# Editing an antibody against a Pseudomonas lipoprotein

The site on this Pseudomonas lipoprotein poses a mixed chemical problem: its strands and loops place nonpolar side chains beside acidic and basic ones. A binder, here an antibody Fv, must cover that surface while compensating polar groups for the water they lose. All structures and binding outcomes below are computed predictions, not measurements.

Target: MTESKHWTATQTDTLLRVEATVTVANPGVTPLLVPSRIQDKSSNLNLDLVLEQEDGIHLAVMTDKPVVFEKDFGYPVRLVVVLHDGKAIETLRVNAQH

Starting antibody: VH: QVQLQESGPGLVAPSQSLSITCTVSGFSLTRHDVNWVRQPPGKGLEWLGMISSGGSTSYNSALKSRLSISKDNSKSQVFLKMNSLHTDDTARYYCARFSITSDSYWGQGTTVTVSS VL: DIVLTQSPASLSASVGETVTITCRASGNLRKRVAWYQQKQGKSPQLLVYYASILSDGVPSRFSGSGSGTQYSLKINSLQPDDFGSYYCQHNKPPWTFGGGTKLEIK

The two are predicted to dock like this:
Amino acid sequence: MTESKHWTATQTDTLLRVEATVTVANPGVTPLLVPSRIQDKSSNLNLDLVLEQEDGIHLAVMTDKPVVFEKDFGYPVRLVVVLHDGKAIETLRVNAQH
Amino acid sequence: QVQLQESGPGLVAPSQSLSITCTVSGFSLTRHDVNWVRQPPGKGLEWLGMISSGGSTSYNSALKSRLSISKDNSKSQVFLKMNSLHTDDTARYYCARFSITSDSYWGQGTTVTVSS
Amino acid sequence: DIVLTQSPASLSASVGETVTITCRASGNLRKRVAWYQQKQGKSPQLLVYYASILSDGVPSRFSGSGSGTQYSLKINSLQPDDFGSYYCQHNKPPWTFGGGTKLEIK
Repeated sequence: MTESKHWTATQTDTLLRVEATVTVANPGVTPLLVPSRIQDKSSNLNLDLVLEQEDGIHLAVMTDKPVVFEKDFGYPVRLVVVLHDGKAIETLRVNAQH
Repeated sequence: QVQLQESGPGLVAPSQSLSITCTVSGFSLTRHDVNWVRQPPGKGLEWLGMISSGGSTSYNSALKSRLSISKDNSKSQVFLKMNSLHTDDTARYYCARFSITSDSYWGQGTTVTVSS
Repeated sequence: DIVLTQSPASLSASVGETVTITCRASGNLRKRVAWYQQKQGKSPQLLVYYASILSDGVPSRFSGSGSGTQYSLKINSLQPDDFGSYYCQHNKPPWTFGGGTKLEIK
């Protein structure tokens, strides 16, 4: 249902950056990556992909939109698991750089 | 690693202009917006305005006519200017980086007193 | 423009009590709400973002909740270090703040 591509996860020093392109149902949808409320593994980061619909009338045009998550961590992050509606849609190995 | 630090004049006379510099480190001004917030003594937080990563500005509508925000990406500096100061502009002034989906970062603030 | 109404404006409570602070908005915030704690003379410190996600290092006795126009910050088992001021924020431009809640020891 929700299509996504070009996932990357890179940690430079402490800064983790996760990026992707998400295909959304109309231009009024904004994808966000939000840390999941419950994190269940050490060194892993769970992110929820949330689709926010703006109010008003929007053309029914499938649109590609970028999504970015950035956060500083005081430790190496090894994996990022992306969830949508409670279901894992991507598992990303974090590329460590310095 | 992300840090913001304000530098301002301390004491300024009424009717003059206020200039404050926010110096940032640990992130690029070409990727993140920077916000200005003030807090009068004993009172709440008031958003003043912001400059986007792309250089667009927006301002608190009540203060818009007196505010100007600019930046120098290469120096990692953001500038706040406020004209026509009044004594009730006395406040602690902060720069901050906000995020919808992760942590926010604040400078320690700089106190500006507007007094004769 | 979104208006945030924070209540109560002040609150007295004892160590060990549970308190709830509310933030009501004039429009739908879509969970774009942050909560801050501020000690006298210090910068605000983020407690909660996206309505319910705890910032790193924040004790689990803090929790945020809500949707739409109404949001809450709950503090279970108050500790001496929890007394201070609390602010909600619409976490979207123009980043409007609530009026604050001063939490004092009884």

Numbering is sequential along each chain. Antibody residues are labelled heavy or light, and all others belong to the target. Each round edits the parent sequence, the best design so far.

## Round 1

Heavy H32G, light R32S and light Y50I replace residues that respectively hydrogen-bond to E70, form a salt bridge with E52, and contact V34 and E52. Modelled with the target, the variant is seemingly a weaker binder. Light I50 still meets V34, but the bonds to both glutamates disappear, probably outweighing new contacts from the heavy chain's N-terminus.

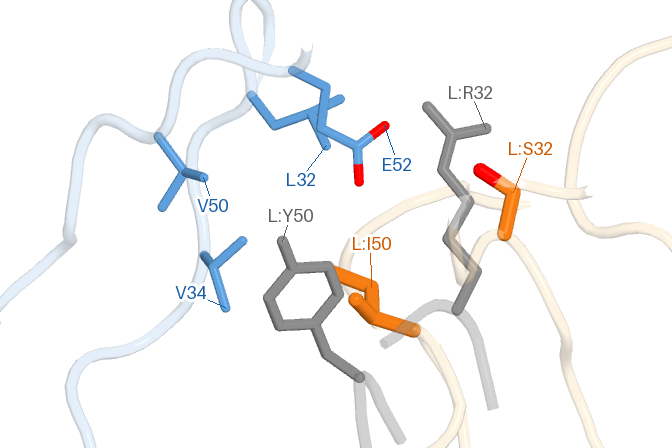
Light Y50I and light R32S near target V34 and E52, with old side chains gray, new ones orange and target residues blue. In every panel, a dashed line is a polar contact in that particular model; the text counts only contacts that most of the models share.

## Round 2

Heavy T101N changes a residue resting against L33 and V34, while light P93V changes one without stable contact. The takeaway is that predicted binding improves, and both edits are kept. Heavy N101 retains V34 and hydrogen-bonds to the backbone of L33 and V68, suggesting that its amide suits exposed strand backbone.

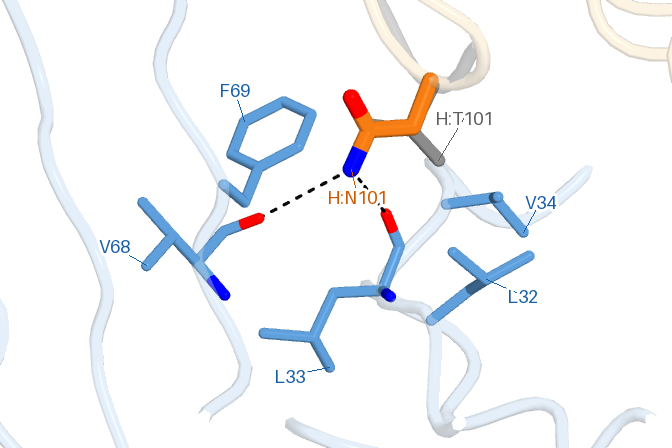
Heavy T101N near target L33, V34 and V68.

## Round 3

Light R32Y and light D56R replace the salt-bridge partners of E52 and K71, and light S52D alters a serine grazing R37. Against the target, this form is predicted to perform far worse than the parent sequence. No reliable bound arrangement emerges. Lost charge pairing and an arginine facing K71 are plausible causes.

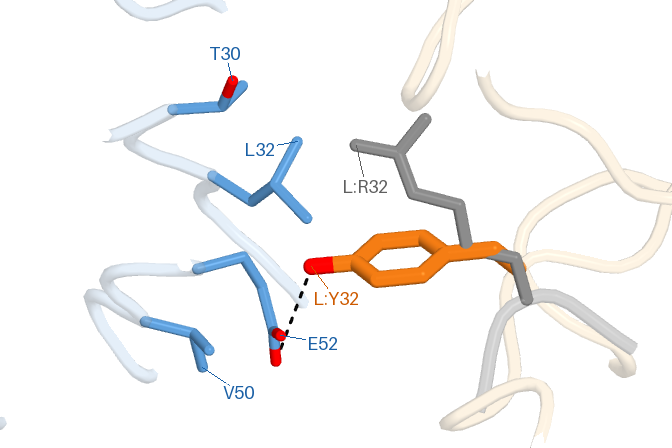
Light R32Y near target L32 and E52.

## Round 4

Heavy H32N, heavy N101V and light R32N alter residues bonded to E70, the strand backbone and E52, respectively. The variant is expected to bind much less strongly than the parent sequence. Its placement is uncertain, but valine cannot form side-chain hydrogen bonds and asparagine lacks arginine's charge, which may explain the decline.

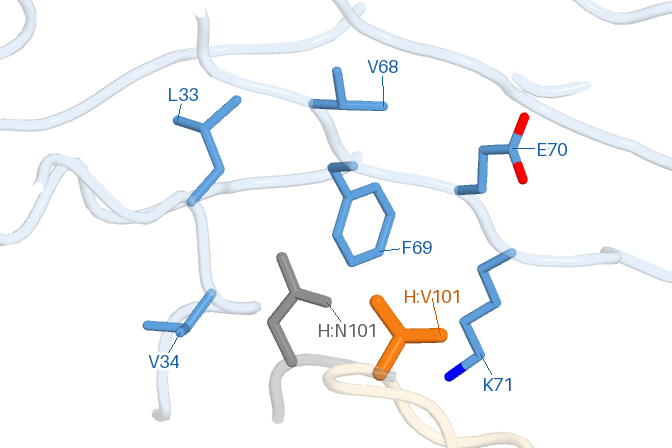
Heavy N101V, overlaid on the earlier design's pose, near target L33, V34 and V68.

## Round 5

Heavy H32Y changes the hydrogen-bond partner of E70, and light W95I changes a residue with no lasting contact. Versus the parent sequence, the variant is predicted to bind better, and both edits carry forward. Heavy Y32 keeps the E70 bond, while heavy N101 and light Y50 gain packing against L32, perhaps reflecting a closer fit.

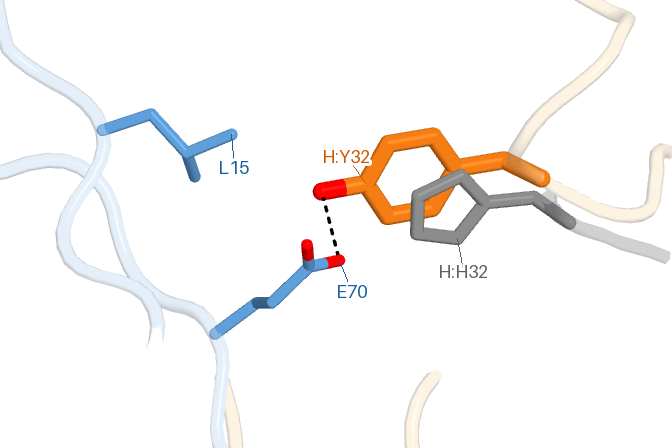
Heavy H32Y near target L15 and E70.

## Round 6

Heavy I100V shortens a side chain touching L32, light L29V alters one without stable contact, and light R30K changes the salt-bridge partner of D55. Predicted affinity rises, and all three edits are kept. Light K30 preserves the bridge and adds packing against E52, possibly offsetting reduced contact with L32 and the lost bond between light Y50 and E52.

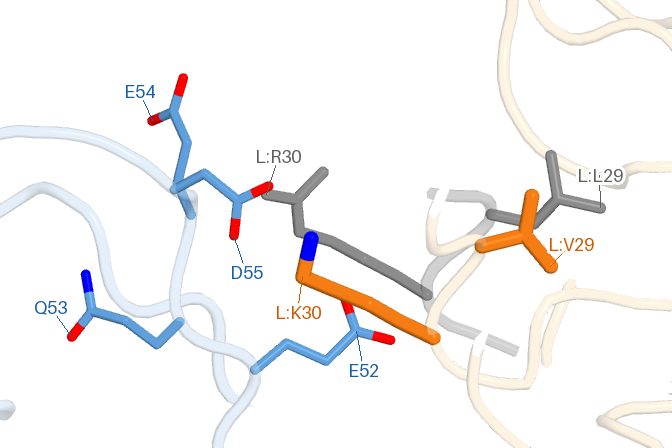
Light R30K and light L29V with target E52 and D55.

## Round 7

Heavy Y32F, light R32L and light S52G remove groups bonded to E70, E52 and R37, respectively. In the modelled complex, the variant appears to be a weaker binder. Heavy F32 lies against L15 and E70, but those polar bonds vanish, as does the bridge from light K30 to D55. Contacts gained elsewhere apparently fail to compensate.

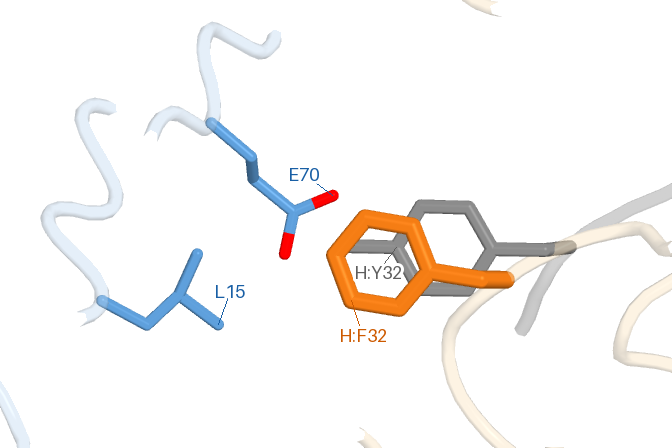
Heavy Y32F near target L15 and E70.

## Round 8

Heavy Y105L replaces a residue brushing D72, while light R32N and light S52N replace the partners of E52 and R37. The upshot is that predicted binding deteriorates sharply. Light N32 still hydrogen-bonds to E52, light N52 merely rests against R37, and heavy L105 has no stable contact. A neutral amide may be a poor substitute for the charge facing E52.

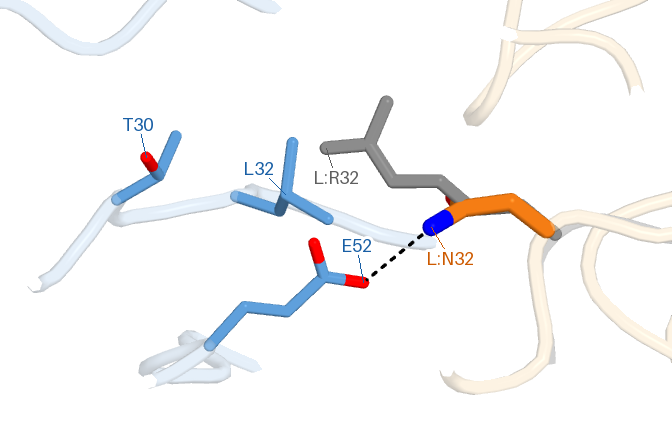
Light R32N near target T30, L32 and E52.

## Round 9

Light Y49R changes a framework residue lying against P35, and light S52I removes the hydroxyl bonded to R37. This form performs far worse than the parent sequence in the prediction, and it cannot be placed reliably. Added positive charge near R37 and K71 may compound the loss of the hydrogen bond.

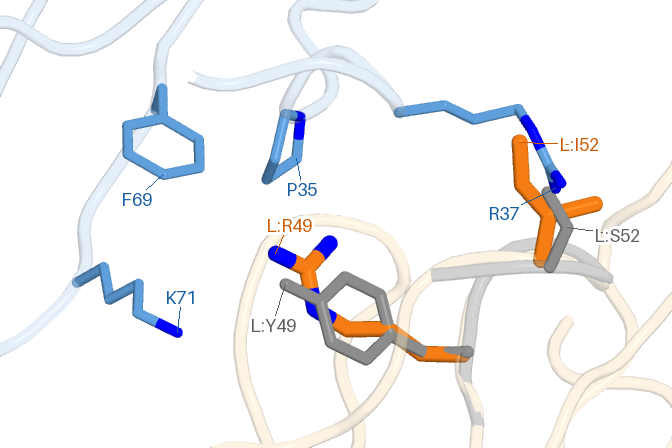
Light Y49R and light S52I, overlaid on the earlier design's pose, near target P35, R37 and K71.

## Round 10

Light Y50F alters the ring covering L32 and V34, and light D56P replaces the acid paired with K71. The variant is computed to bind much less strongly than the parent sequence. Light F50 keeps its packing, whereas light P56 hardly reaches K71. The lost carboxylate or proline's rigidity is therefore the likelier cause, even though heavy D103 now pairs with K71.

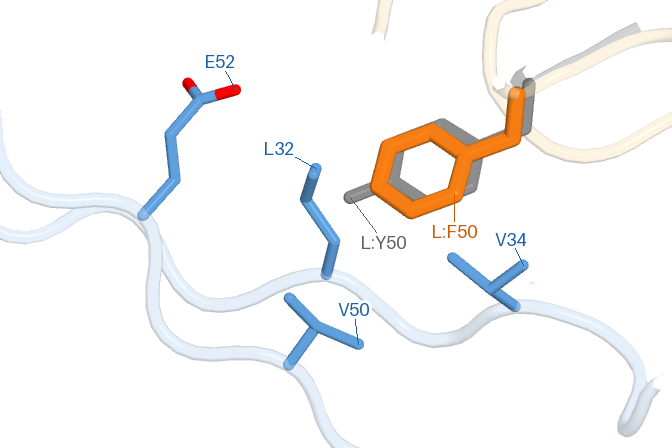
Light Y50F near target L32, V34 and E52.

## Round 11

Heavy N101T reverts the residue bonded to the L33 backbone, and light S52D changes the serine bonded to R37. Versus the parent sequence, the variant is predicted to bind about equally well, and it is not adopted. Heavy T101 packs against L32, L33 and V34, while light D52 forms a salt bridge with R37. These gains may balance the lost backbone bond.

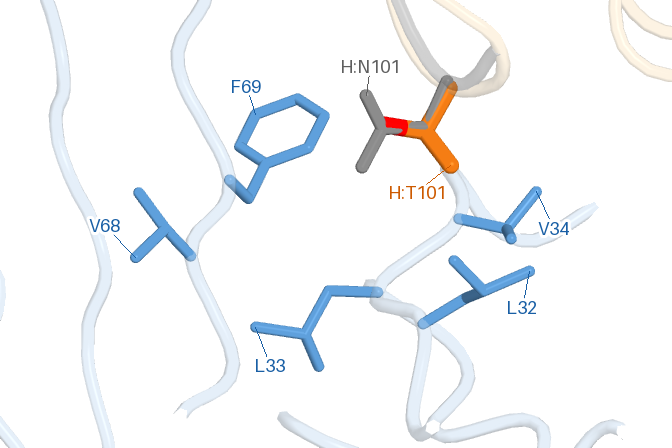
Heavy N101T near target L32, L33 and V34.

## Round 12

Heavy Y105N and light Y49L remove rings that skim D72 and cover P35, respectively. Computed affinity is essentially flat, so the parent sequence stays. Neither new residue makes stable contact, but heavy V100 and heavy N101 engage the strands more fully. The rings may be dispensable, or their loss may be compensated.

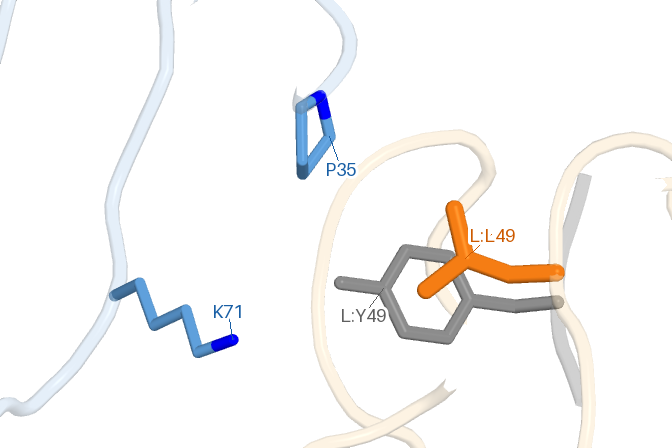
Light Y49L near target P35 and K71.

## Round 13

Heavy Y32H and light K30R restore the starting residues at positions bonded to E70 and D55. Modelled in complex, the variant seems a weaker binder. Both bonds persist, and light R30 even adds one to the Q53 backbone, so the contacts do not explain the result.

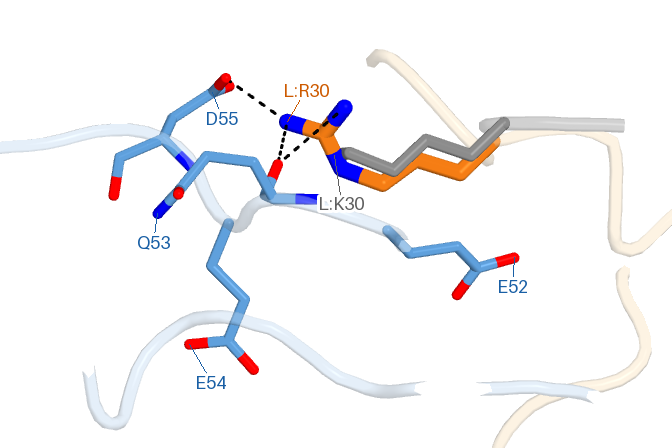
Light K30R near target E52, Q53 and D55.

## Round 14

Heavy S102D changes a serine bonded to the E70 backbone, while light Y49K and light I53M change residues touching P35. The finding is that predicted binding deteriorates greatly, with no dependable complex. Repulsion is a possible reason, since the edits put an acid near E70 and a base near K71.

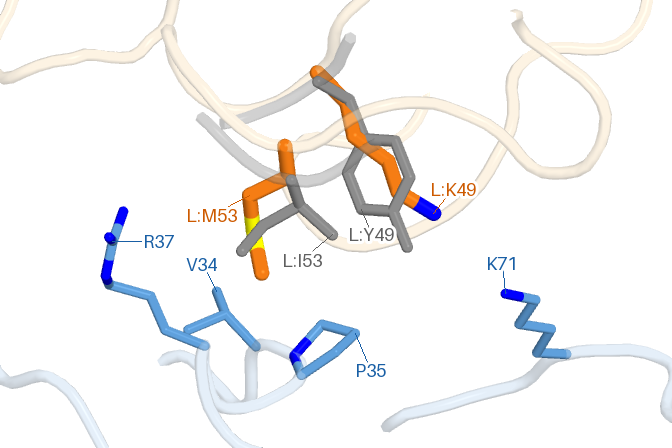
Light I53M and light Y49K near target P35, R37 and K71.

## Round 15

Heavy N101P and light S52D replace the hydrogen-bond partners of the L33 backbone and R37. Against the target, this form is expected to perform far worse than the parent sequence. Light D52 again pairs with R37 and heavy P101 touches L33 and V34, but heavy S102 loses its bond to the E70 backbone. Only proline distinguishes this variant from that of round 11, and it probably distorts the loop.

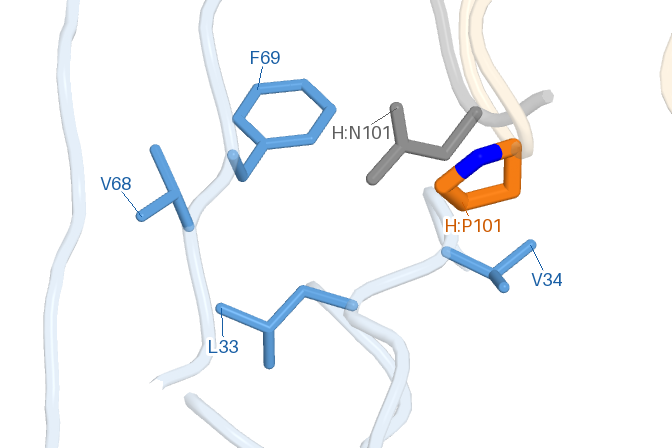
Heavy N101P near target L33, V34 and V68.

## Round 16

Heavy D103E lengthens an acid in marginal contact with K71, and light Y50K replaces the ring over L32 and V34. The variant is predicted to bind far less strongly than the parent sequence. Its bound geometry is unresolved, but placing a charge on that nonpolar patch is likely to be costly.

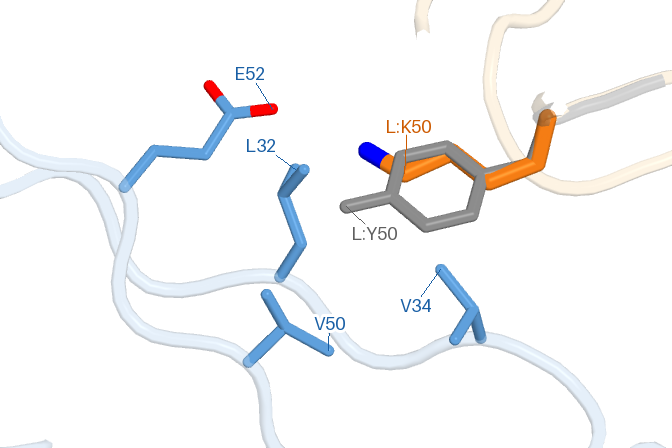
Light Y50K, overlaid on the earlier design's pose, near target L32 and V34.

## Final design and target preferences

The best design comes from round 6 and is predicted to bind far better than the starting antibody. It carries heavy H32Y, I100V and T101N, together with light L29V, R30K, P93V and W95I.

Final antibody: VH: QVQLQESGPGLVAPSQSLSITCTVSGFSLTRYDVNWVRQPPGKGLEWLGMISSGGSTSYNSALKSRLSISKDNSKSQVFLKMNSLHTDDTARYYCARFSVNSDSYWGQGTTVTVSS VL: DIVLTQSPASLSASVGETVTITCRASGNVKKRVAWYQQKQGKSPQLLVYYASILSDGVPSRFSGSGSGTQYSLKINSLQPDDFGSYYCQHNKVPITFGGGTKLEIK

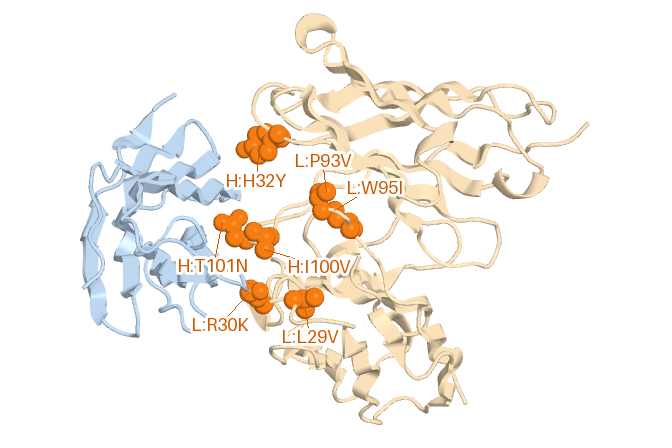
The final complex, with the target pale blue, the antibody pale orange and side chains that differ from the start as orange spheres.

The predictions favor complementary charges around a nonpolar patch: light R32 facing E52, light K30 facing D55 and light D56 facing K71. Every variant that replaces light R32 or light D56 fares worse, although always alongside other edits. The patch itself appears to suit an aromatic ring at light 50, over L32 and V34, and a nonpolar side chain at light 53, against P35.

Hydrogen bonds complete the favored interface, with heavy Y32 reaching the E70 side chain, heavy N101 and heavy S102 meeting the strand backbone, and light S52 meeting R37. There is some latitude, since heavy T101 with light D52 is tolerated, as is light L49 with heavy N105.

The predictions argue most directly against proline at heavy 101. Combined edits also suggest avoiding positive charge at light 49, 50 or 56, proline at light 56, an acid at heavy 102, and nonpolar replacements for the partners of E52 and E70.